Biochemist: The target is an acylphosphatase from Pseudomonadota: MADTGRDAETAVRIIVRGRVQGVGYRAFVLSQAQARGIAGWVRNRRNGDVEAVFAGPGGAVKALCEICREGPPYAAVEALDIIPADRQELSEVDMQDRFVLRPTL

The starting nanobody, numbered sequentially, is: QVQLVESGGGLVQAGGSLRLSCAASGYTSSINWMGWYRQAPGKERELVAGIFIDIDMTYYADSVKGRFTISRDNAKNTVYLQMNSLKPEDTAVYYCAAYTRSNLDSLYWGQGTQVTVSS

Computed backbone of the complex, before any changes:
């Protein structure tokens, strides 16, 4: 009840560790973010992690983070860290509030 | 403008506990994240724990999971870091930090409070 009037814009960065590359994780994140109208991006990291930025209404961002802890069927998420997004340095997030894939870093 | 003041640091023997406090003042209604960083001599400042206030989600660094707990008192605009089972490697200056909705590109920082864990 208290959170229903608090759909203020929220931006978070997540780092997902575990068996999360090569298992459809980024496609899962893309699909779930688009379904929730969340802007941002997802990419693989060369160290084996998946990294993403989610920007949107707080309730939707929270729900996306929660489903990302589960991941798609063949993923094994060992940890999902949620930290403040550096929006300035990652400002190439979709000019029209889209969610996109980014190149591996 | 947001000001952050830490307190509760000190000297403690290994295995002991400390509770850090960070009181926020100024334009605090715009704060959407608060957290604790630490910096040991010669090392980079590292994020230890944080909380997204609007969504009540927390983060802990692996090195402190199970030992440290972040919490907040909304009425006092204060966050706490309960630090249990302290180890000498937890020795550092601990800094409170905050983001506001209007300035997501920069952190506001406190002055820091020293935590020293003796063996």
């Amino acid at each position: 009840m208290a959170d229903t009037g608090r759909d203020a814009e929220t931006a978070v960065r997540i780092i997902v560790r575990g068996r999360v590359q090569g298992v459809g994780y980024r496609a899962f994140v893309l699909s779930q973010a688009q379904a929730r109208g969340i802007a941002g991006w997802v990419r693989n990291r060369r160290n084996g992690d998946v990294e993403a930025v989610f920007a949107g209404p707080g309730g939707a961002v929270k729900a996306l983070c929660e489903i990302c802890r589960e991941g798609p069927p063949y993923a094994a998420v060992e940890a999902l860290d949620i930290i403040p997004a550096d929006r300035q340095e990652l400002s190439e997030v979709d000019m029209q509030d889209r969610f996109v894939l980014r190149p591996t870093l | 403008q947001v000001q952050l003041v830490e307190s509760g640091g000190g000297l403690v023997q290994a295995g002991g506990s400390l509770r850090l406090s960070c009181a926020a003042s100024g334009y605090t209604s715009s704060i959407n994240w608060m957290g604790w960083y630490r910096q040991a001599p010669g090392k980079e400042r590292e994020l230890v724990a944080g909380i997204f206030i609007d969504i009540d989600m927390t983060y802990y660094a692996d090195s402190v999971k199970g030992r440290f707990t972040i919490s907040r008192d909304n009425a006092k605009n204060t966050v706490y870091l309960q630090m249990n089972s302290l180890k000498p490697e937890d020795t550092a200056v601990y800094y409170c930090a905050a983001y506001t909705r209007s300035n997501l590109d920069s952190l506001y920082w406190g002055q820091g409070t020293q935590v020293t864990v003796s063996s």

Structural biologist: All structures and binding effects here are computed, and would need experiments to confirm them.

Biochemist: Binder Phe52 in CDR2 rests against target Val12, Ile82, Ile83 and Pro84, while Leu104 in CDR3 grazes Ala11, Ala85 and Arg87. Would Phe52Met with Leu104Trp be expected to raise or lower binding?

Structural biologist: Lower it sharply, the predictions say. No reliable pose emerges. That hydrophobic patch may need a ring, though bulky Trp104 could also be responsible.

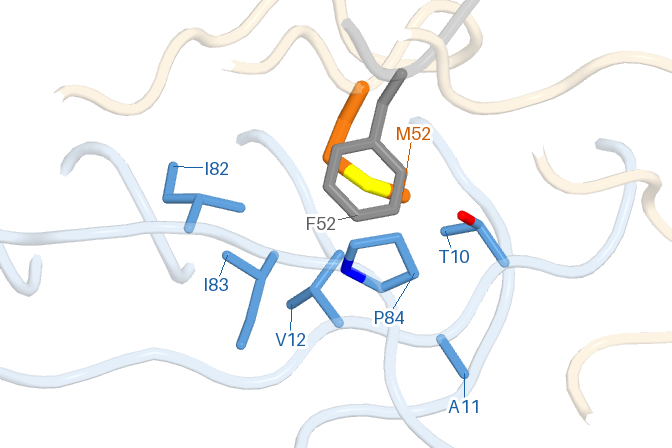
Phe52Met near target Val12 and Ile82 to Pro84, with the old side chain gray, the new orange and target residues blue. Only one of the repeated predictions is pictured each time, with dashes for its possible hydrogen bonds; some don't hold up in repeat predictions, and the text doesn't count them.

Biochemist: Binder Ile55 touches target Gly58 and Lys62, with a backbone hydrogen bond to the latter; Tyr59 lies against Asp81 and Ile83. I can only afford improvements. Does Ile55Val with Tyr59Glu qualify?

Structural biologist: No, predicted binding plummets, and the complex becomes uncertain. Valine shortens the reach, and glutamate could repel Asp81.

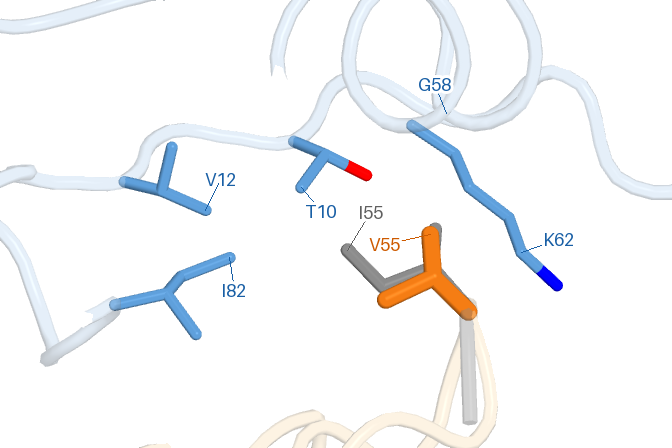
Ile55Val, overlaid on the earlier pose, near target Gly58 and Lys62.

Biochemist: Binder Trp33 in CDR1 sits against target Pro84. How does Trp33Met alter the interaction?

Structural biologist: The modelled interaction is greatly diminished, with no convincing pose. Proline stacks well on aromatic rings, which methionine probably cannot imitate.

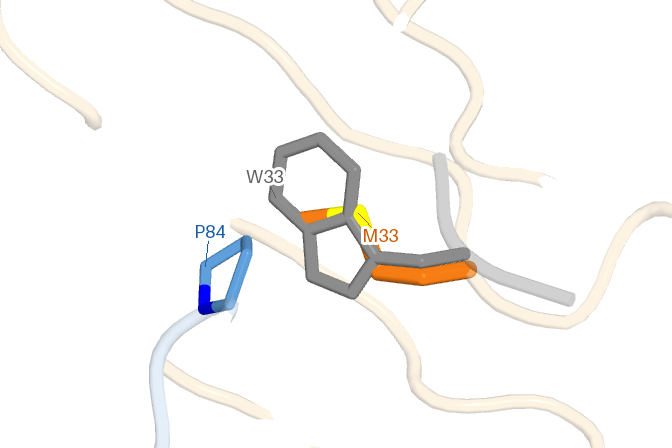
Trp33Met beside target Pro84.

Biochemist: Binder Phe52 covers the hydrophobic patch, and Leu107 has no steady contact. Which way would Phe52Val with Leu107Pro move predicted binding?

Structural biologist: Far down, by prediction. The binder finds no dependable placement. Valine may underfill the patch, and proline may distort CDR3.

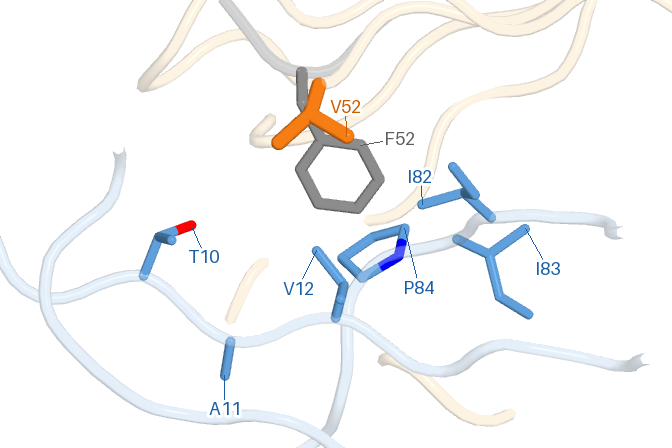
Phe52Val near target Val12 and Ile82 to Pro84.

Biochemist: Binder Asp54 in CDR2 has no steady partner. Is Asp54Asn worth paying for?

Structural biologist: Yes, predicted binding rises, and this becomes the baseline. Asn54 hydrogen-bonds to target Thr10 and the Ala8 backbone. Unlike a carboxylate, its amide can donate hydrogen bonds, and shedding negative charge may suit this acidic stretch.

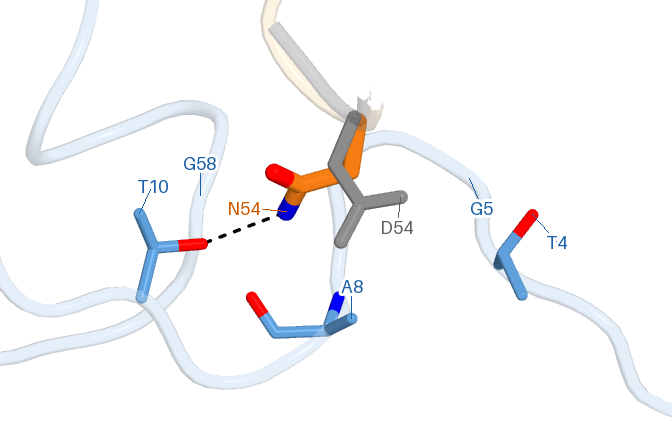
Asp54Asn near target Ala8 and Thr10.

Biochemist: Binder Tyr59 contacts target Asp81 and Ile83, and Tyr99 in CDR3 contacts Pro84. What does Tyr59Glu with Tyr99Asp do?

Structural biologist: It severely weakens the modelled interaction, leaving no trustworthy pose. Both changes replace rings with acids, probably a poor match for nonpolar surface flanked by aspartates.

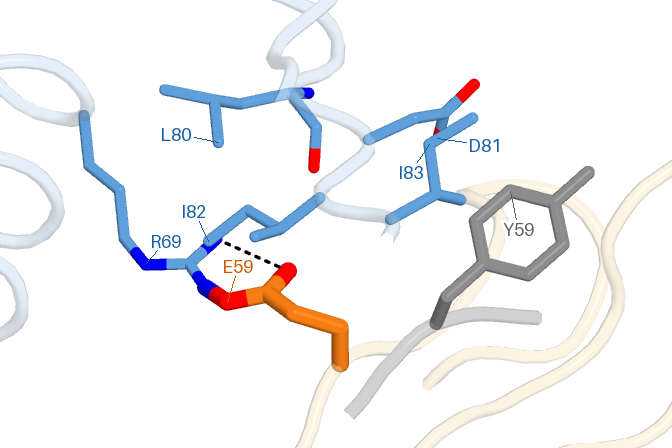
Tyr59Glu near target Asp81 and Ile83.

Biochemist: Binder Ser29 in CDR1 brushes target Thr4, and Leu104 now lacks a steady contact. Is Ser29Thr with Leu104Asn predicted to raise or lower binding?

Structural biologist: A steep fall is predicted. Thr29 has no lasting contact, and Asn104 only skims target Arg45 and Asn47. The pose shifts and binder Asp62 loses its salt bridge to target Arg17, which may contribute.

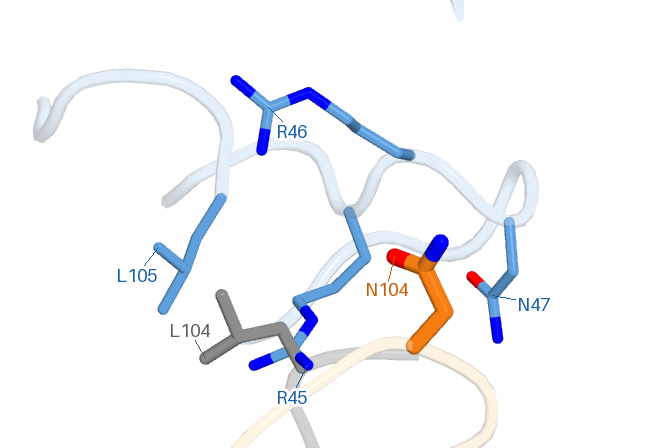
Leu104Asn, with the old binder overlaid on the new pose, near target Arg45 and Asn47.

Biochemist: Binder Asn54 bonds to target Ala8 and Thr10, and Tyr99 rests on Pro84. Does Asn54Tyr with Tyr99Phe make my budget?

Structural biologist: No, computed binding drops. Tyr54 trades those bonds for packing on target Asp7, while Phe99 touches Pro84 and Asp86. The pose shifts: CDR3 gains hydrogen bonds to target Ala85 and Arg87, but binder Ile55 stops packing against Lys62, and Tyr59 against Ile83. The losses apparently outweigh the gains.

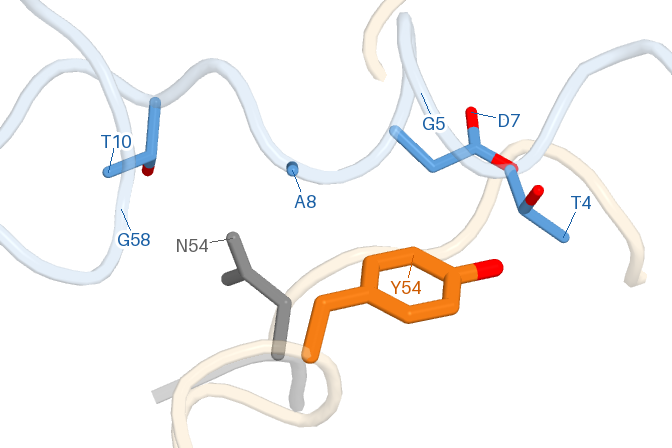
Asn54Tyr near target Asp7, Ala8 and Thr10.

Biochemist: Back to binder Ser29, which grazes target Thr4. What is the effect of Ser29Trp?

Structural biologist: The predicted interaction is weaker. Trp29 finds no steady partner, and the contacts don't explain the decline.

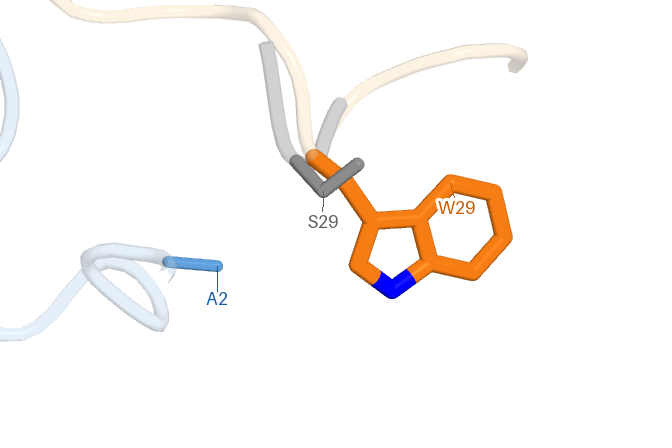
Ser29Trp near target Ala2.

Biochemist: Binder Asn54 has its bonds to target Ala8 and Thr10, and Met57 in CDR2 touches Lys62, Cys65 and Ile82. Up or down for Asn54Thr with Met57Phe?

Structural biologist: Far down in the prediction, without a credible pose. Threonine may not reach asparagine's partners, or phenylalanine may fit badly; the two can't be separated.

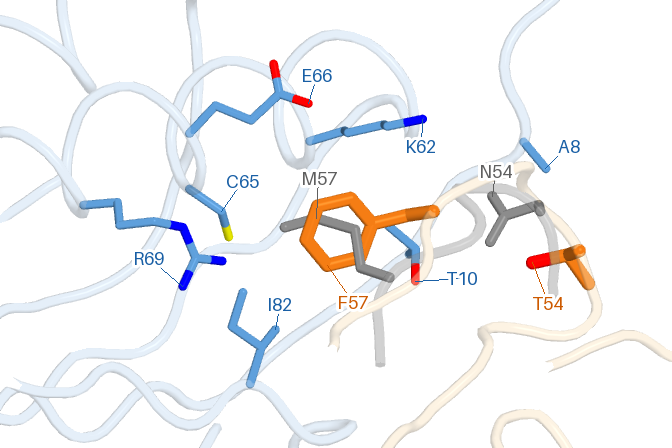
Met57Phe and Asn54Thr near target Ala8, Thr10, Lys62, Cys65 and Ile82.

Biochemist: Binder Trp33 sits on target Pro84, and Met57 on Lys62, Cys65 and Ile82. Should I fund Trp33Phe with Met57Tyr?

Structural biologist: Yes, expected binding improves, making this the baseline. Phe33 keeps a ring on Pro84, while Tyr57 touches Ile82 and hydrogen-bonds to its backbone. The pose shifts: binder Asn32 and Tyr99 bond to the backbones of target Glu9 and Ala11, and binder Ile55 gains Ile82 but loses its bond to Lys62. The added backbone bonds plausibly help, though neither change is tested alone.

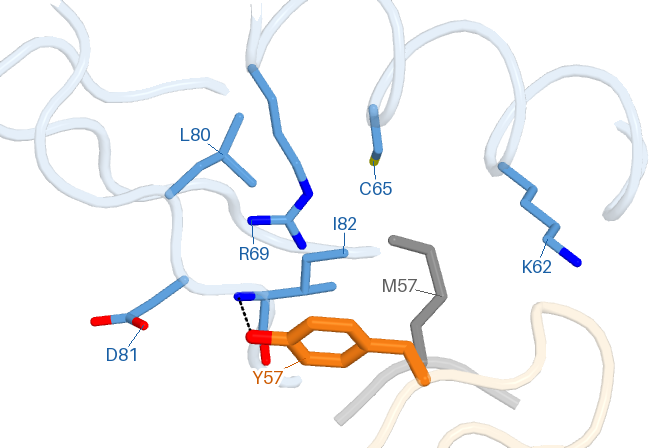
Met57Tyr near target Lys62, Cys65 and Ile82.

Biochemist: Binder Phe52 still covers target Val12 and Ile82 to Pro84. What does Phe52Val do by itself?

Structural biologist: It greatly weakens the modelled interaction, and no pose is reliable. Hydrophobicity alone seems insufficient; the patch probably needs the ring's breadth.

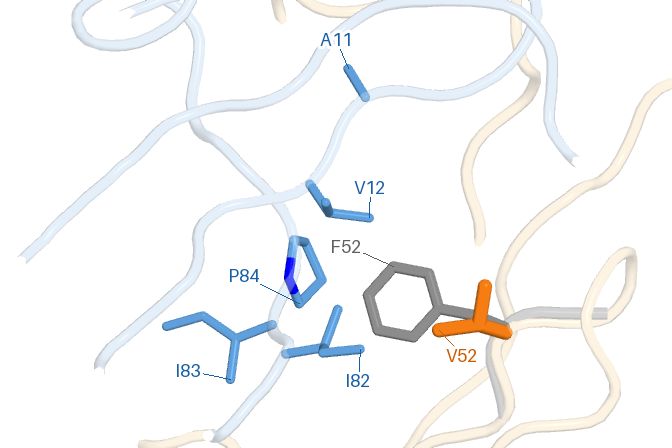
Phe52Val, overlaid on the earlier pose, near target Val12 and Ile82 to Pro84.

Biochemist: From the same contacts, would Phe52Tyr be expected to raise or lower binding?

Structural biologist: It is predicted to lower it. Tyr52 keeps the packing and adds a hydrogen bond to the target Ile83 backbone, but perhaps that doesn't repay stripping water from the hydroxyl.

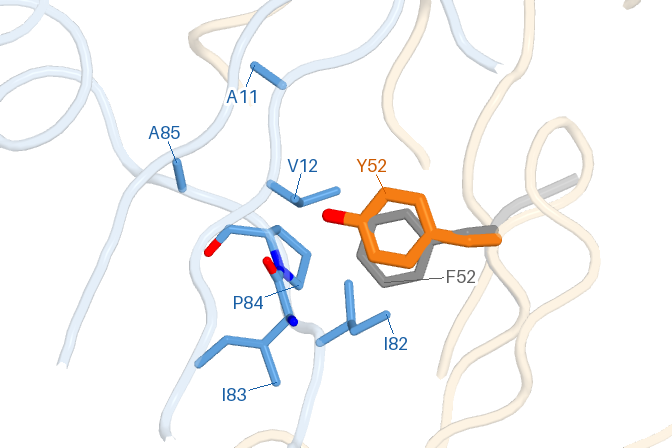
Phe52Tyr near target Val12 and Ile82 to Pro84.

Biochemist: Binder Asp105 in CDR3 touches target Arg87 and Leu90, forming a salt bridge with the arginine. Does Asp105Ala qualify as an improvement?

Structural biologist: No, predicted binding is about flat, so the baseline stays. Ala105 retains only packing against Arg87. The salt bridge apparently contributes little, perhaps because water competes for both charges.

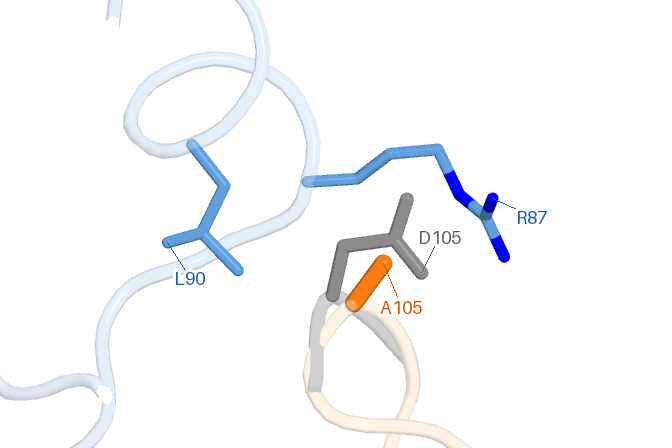
Asp105Ala near target Arg87 and Leu90.

Biochemist: Binder Phe52 occupies its patch, and Leu104 now lies along target Ala8 to Ala11. How does Phe52Glu with Leu104Glu affect the interaction?

Structural biologist: It is predicted to be far weaker. In a different pose, Glu52 sits near the like charge of target Asp86, and Glu104 makes a backbone hydrogen bond to Arg45. The original hydrophobic and acidic surface probably disfavors both carboxylates.

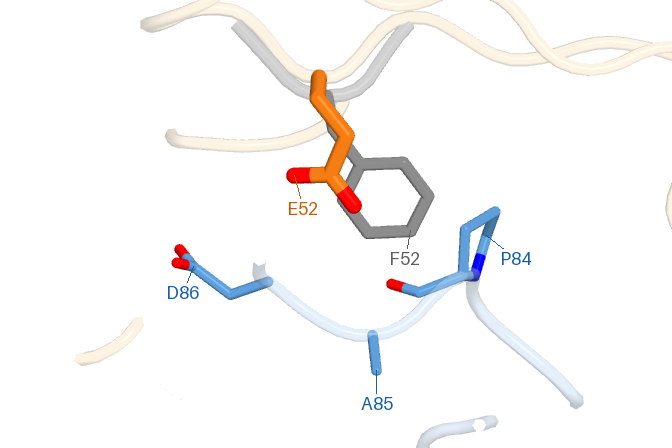
Phe52Glu, with the old binder overlaid on the new pose, near target Pro84 to Asp86.

Biochemist: Binder Asn32 in CDR1 bonds to the target Glu9 backbone, and Asp105 contacts Arg87 and Leu90. Is Asn32Gln with Asp105Gly expected to raise or lower binding?

Structural biologist: It is predicted to raise it, so both changes are kept. Gln32 retains that bond, and also touches and hydrogen-bonds to Thr10. Gly105 bonds to Arg87, backbone to backbone. Binder Tyr57 gains target Asp81, Tyr99 bonds to the Ala85 backbone and Leu107 reaches Pro84, while binder Arg101 leaves Glu9. Glutamine's reach and glycine's flexibility could both help.

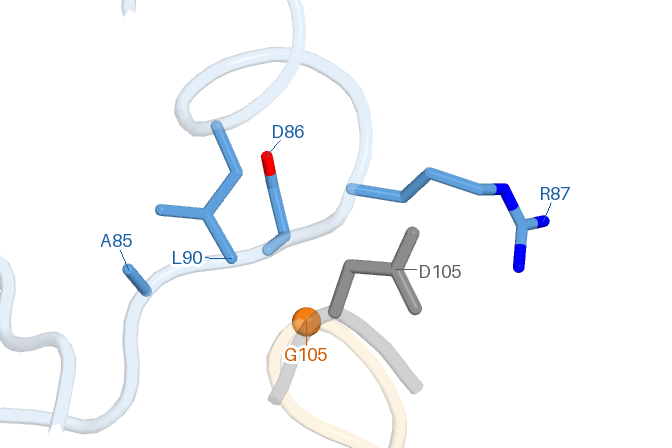
Asp105Gly near target Ala85, Arg87 and Leu90.

Biochemist: Which design is best overall?

Structural biologist: That one, combining Asn32Gln, Trp33Phe, Asp54Asn, Met57Tyr and Asp105Gly. Its interface is confidently modelled, and its predicted binding is far better than the starting design's: QVQLVESGGGLVQAGGSLRLSCAASGYTSSIQFMGWYRQAPGKERELVAGIFINIDYTYYADSVKGRFTISRDNAKNTVYLQMNSLKPEDTAVYYCAAYTRSNLGSLYWGQGTQVTVSS

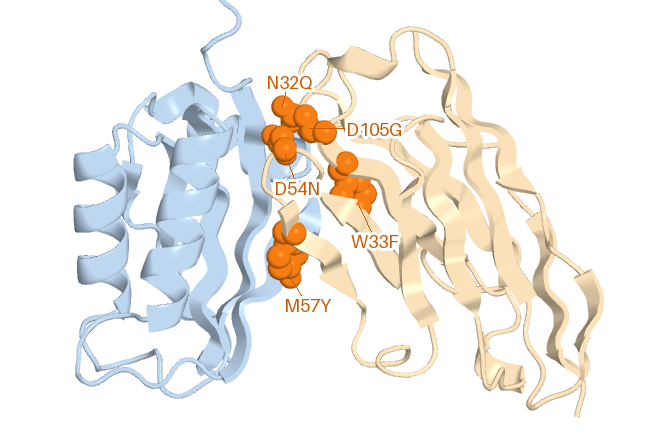
The final complex, with the target pale blue, the binder pale orange and changed side chains as orange spheres.

Biochemist: What does this target want from a binder?

Structural biologist: The predictions favor aromatic rings over target Val12 and Asp81 to Pro84. Binder position 52 prefers phenylalanine to everything else tried. Phe33 and Tyr99 meet Pro84, Tyr57 and Tyr59 cover Asp81 to Ile83, and Leu47, Ile55 and Leu107 add nonpolar packing.

Around that core, they favor neutral hydrogen-bonding groups: binder Gln32 toward target Glu9 and Thr10, Tyr57 and Tyr99 toward exposed backbone, and Gly105 and Ser106 toward Arg87. Asn54 helps when introduced, although its bonds aren't evident in the final interface. Binder Asp62 keeps its salt bridge to target Arg17, whereas the one from position 105 appears dispensable.

They disfavor losing the ring at binder position 33 or 52, a hydroxyl at 52 and tryptophan at 29. Acids at 52, 59, 99 and 104 also look risky, though each appears only alongside another change.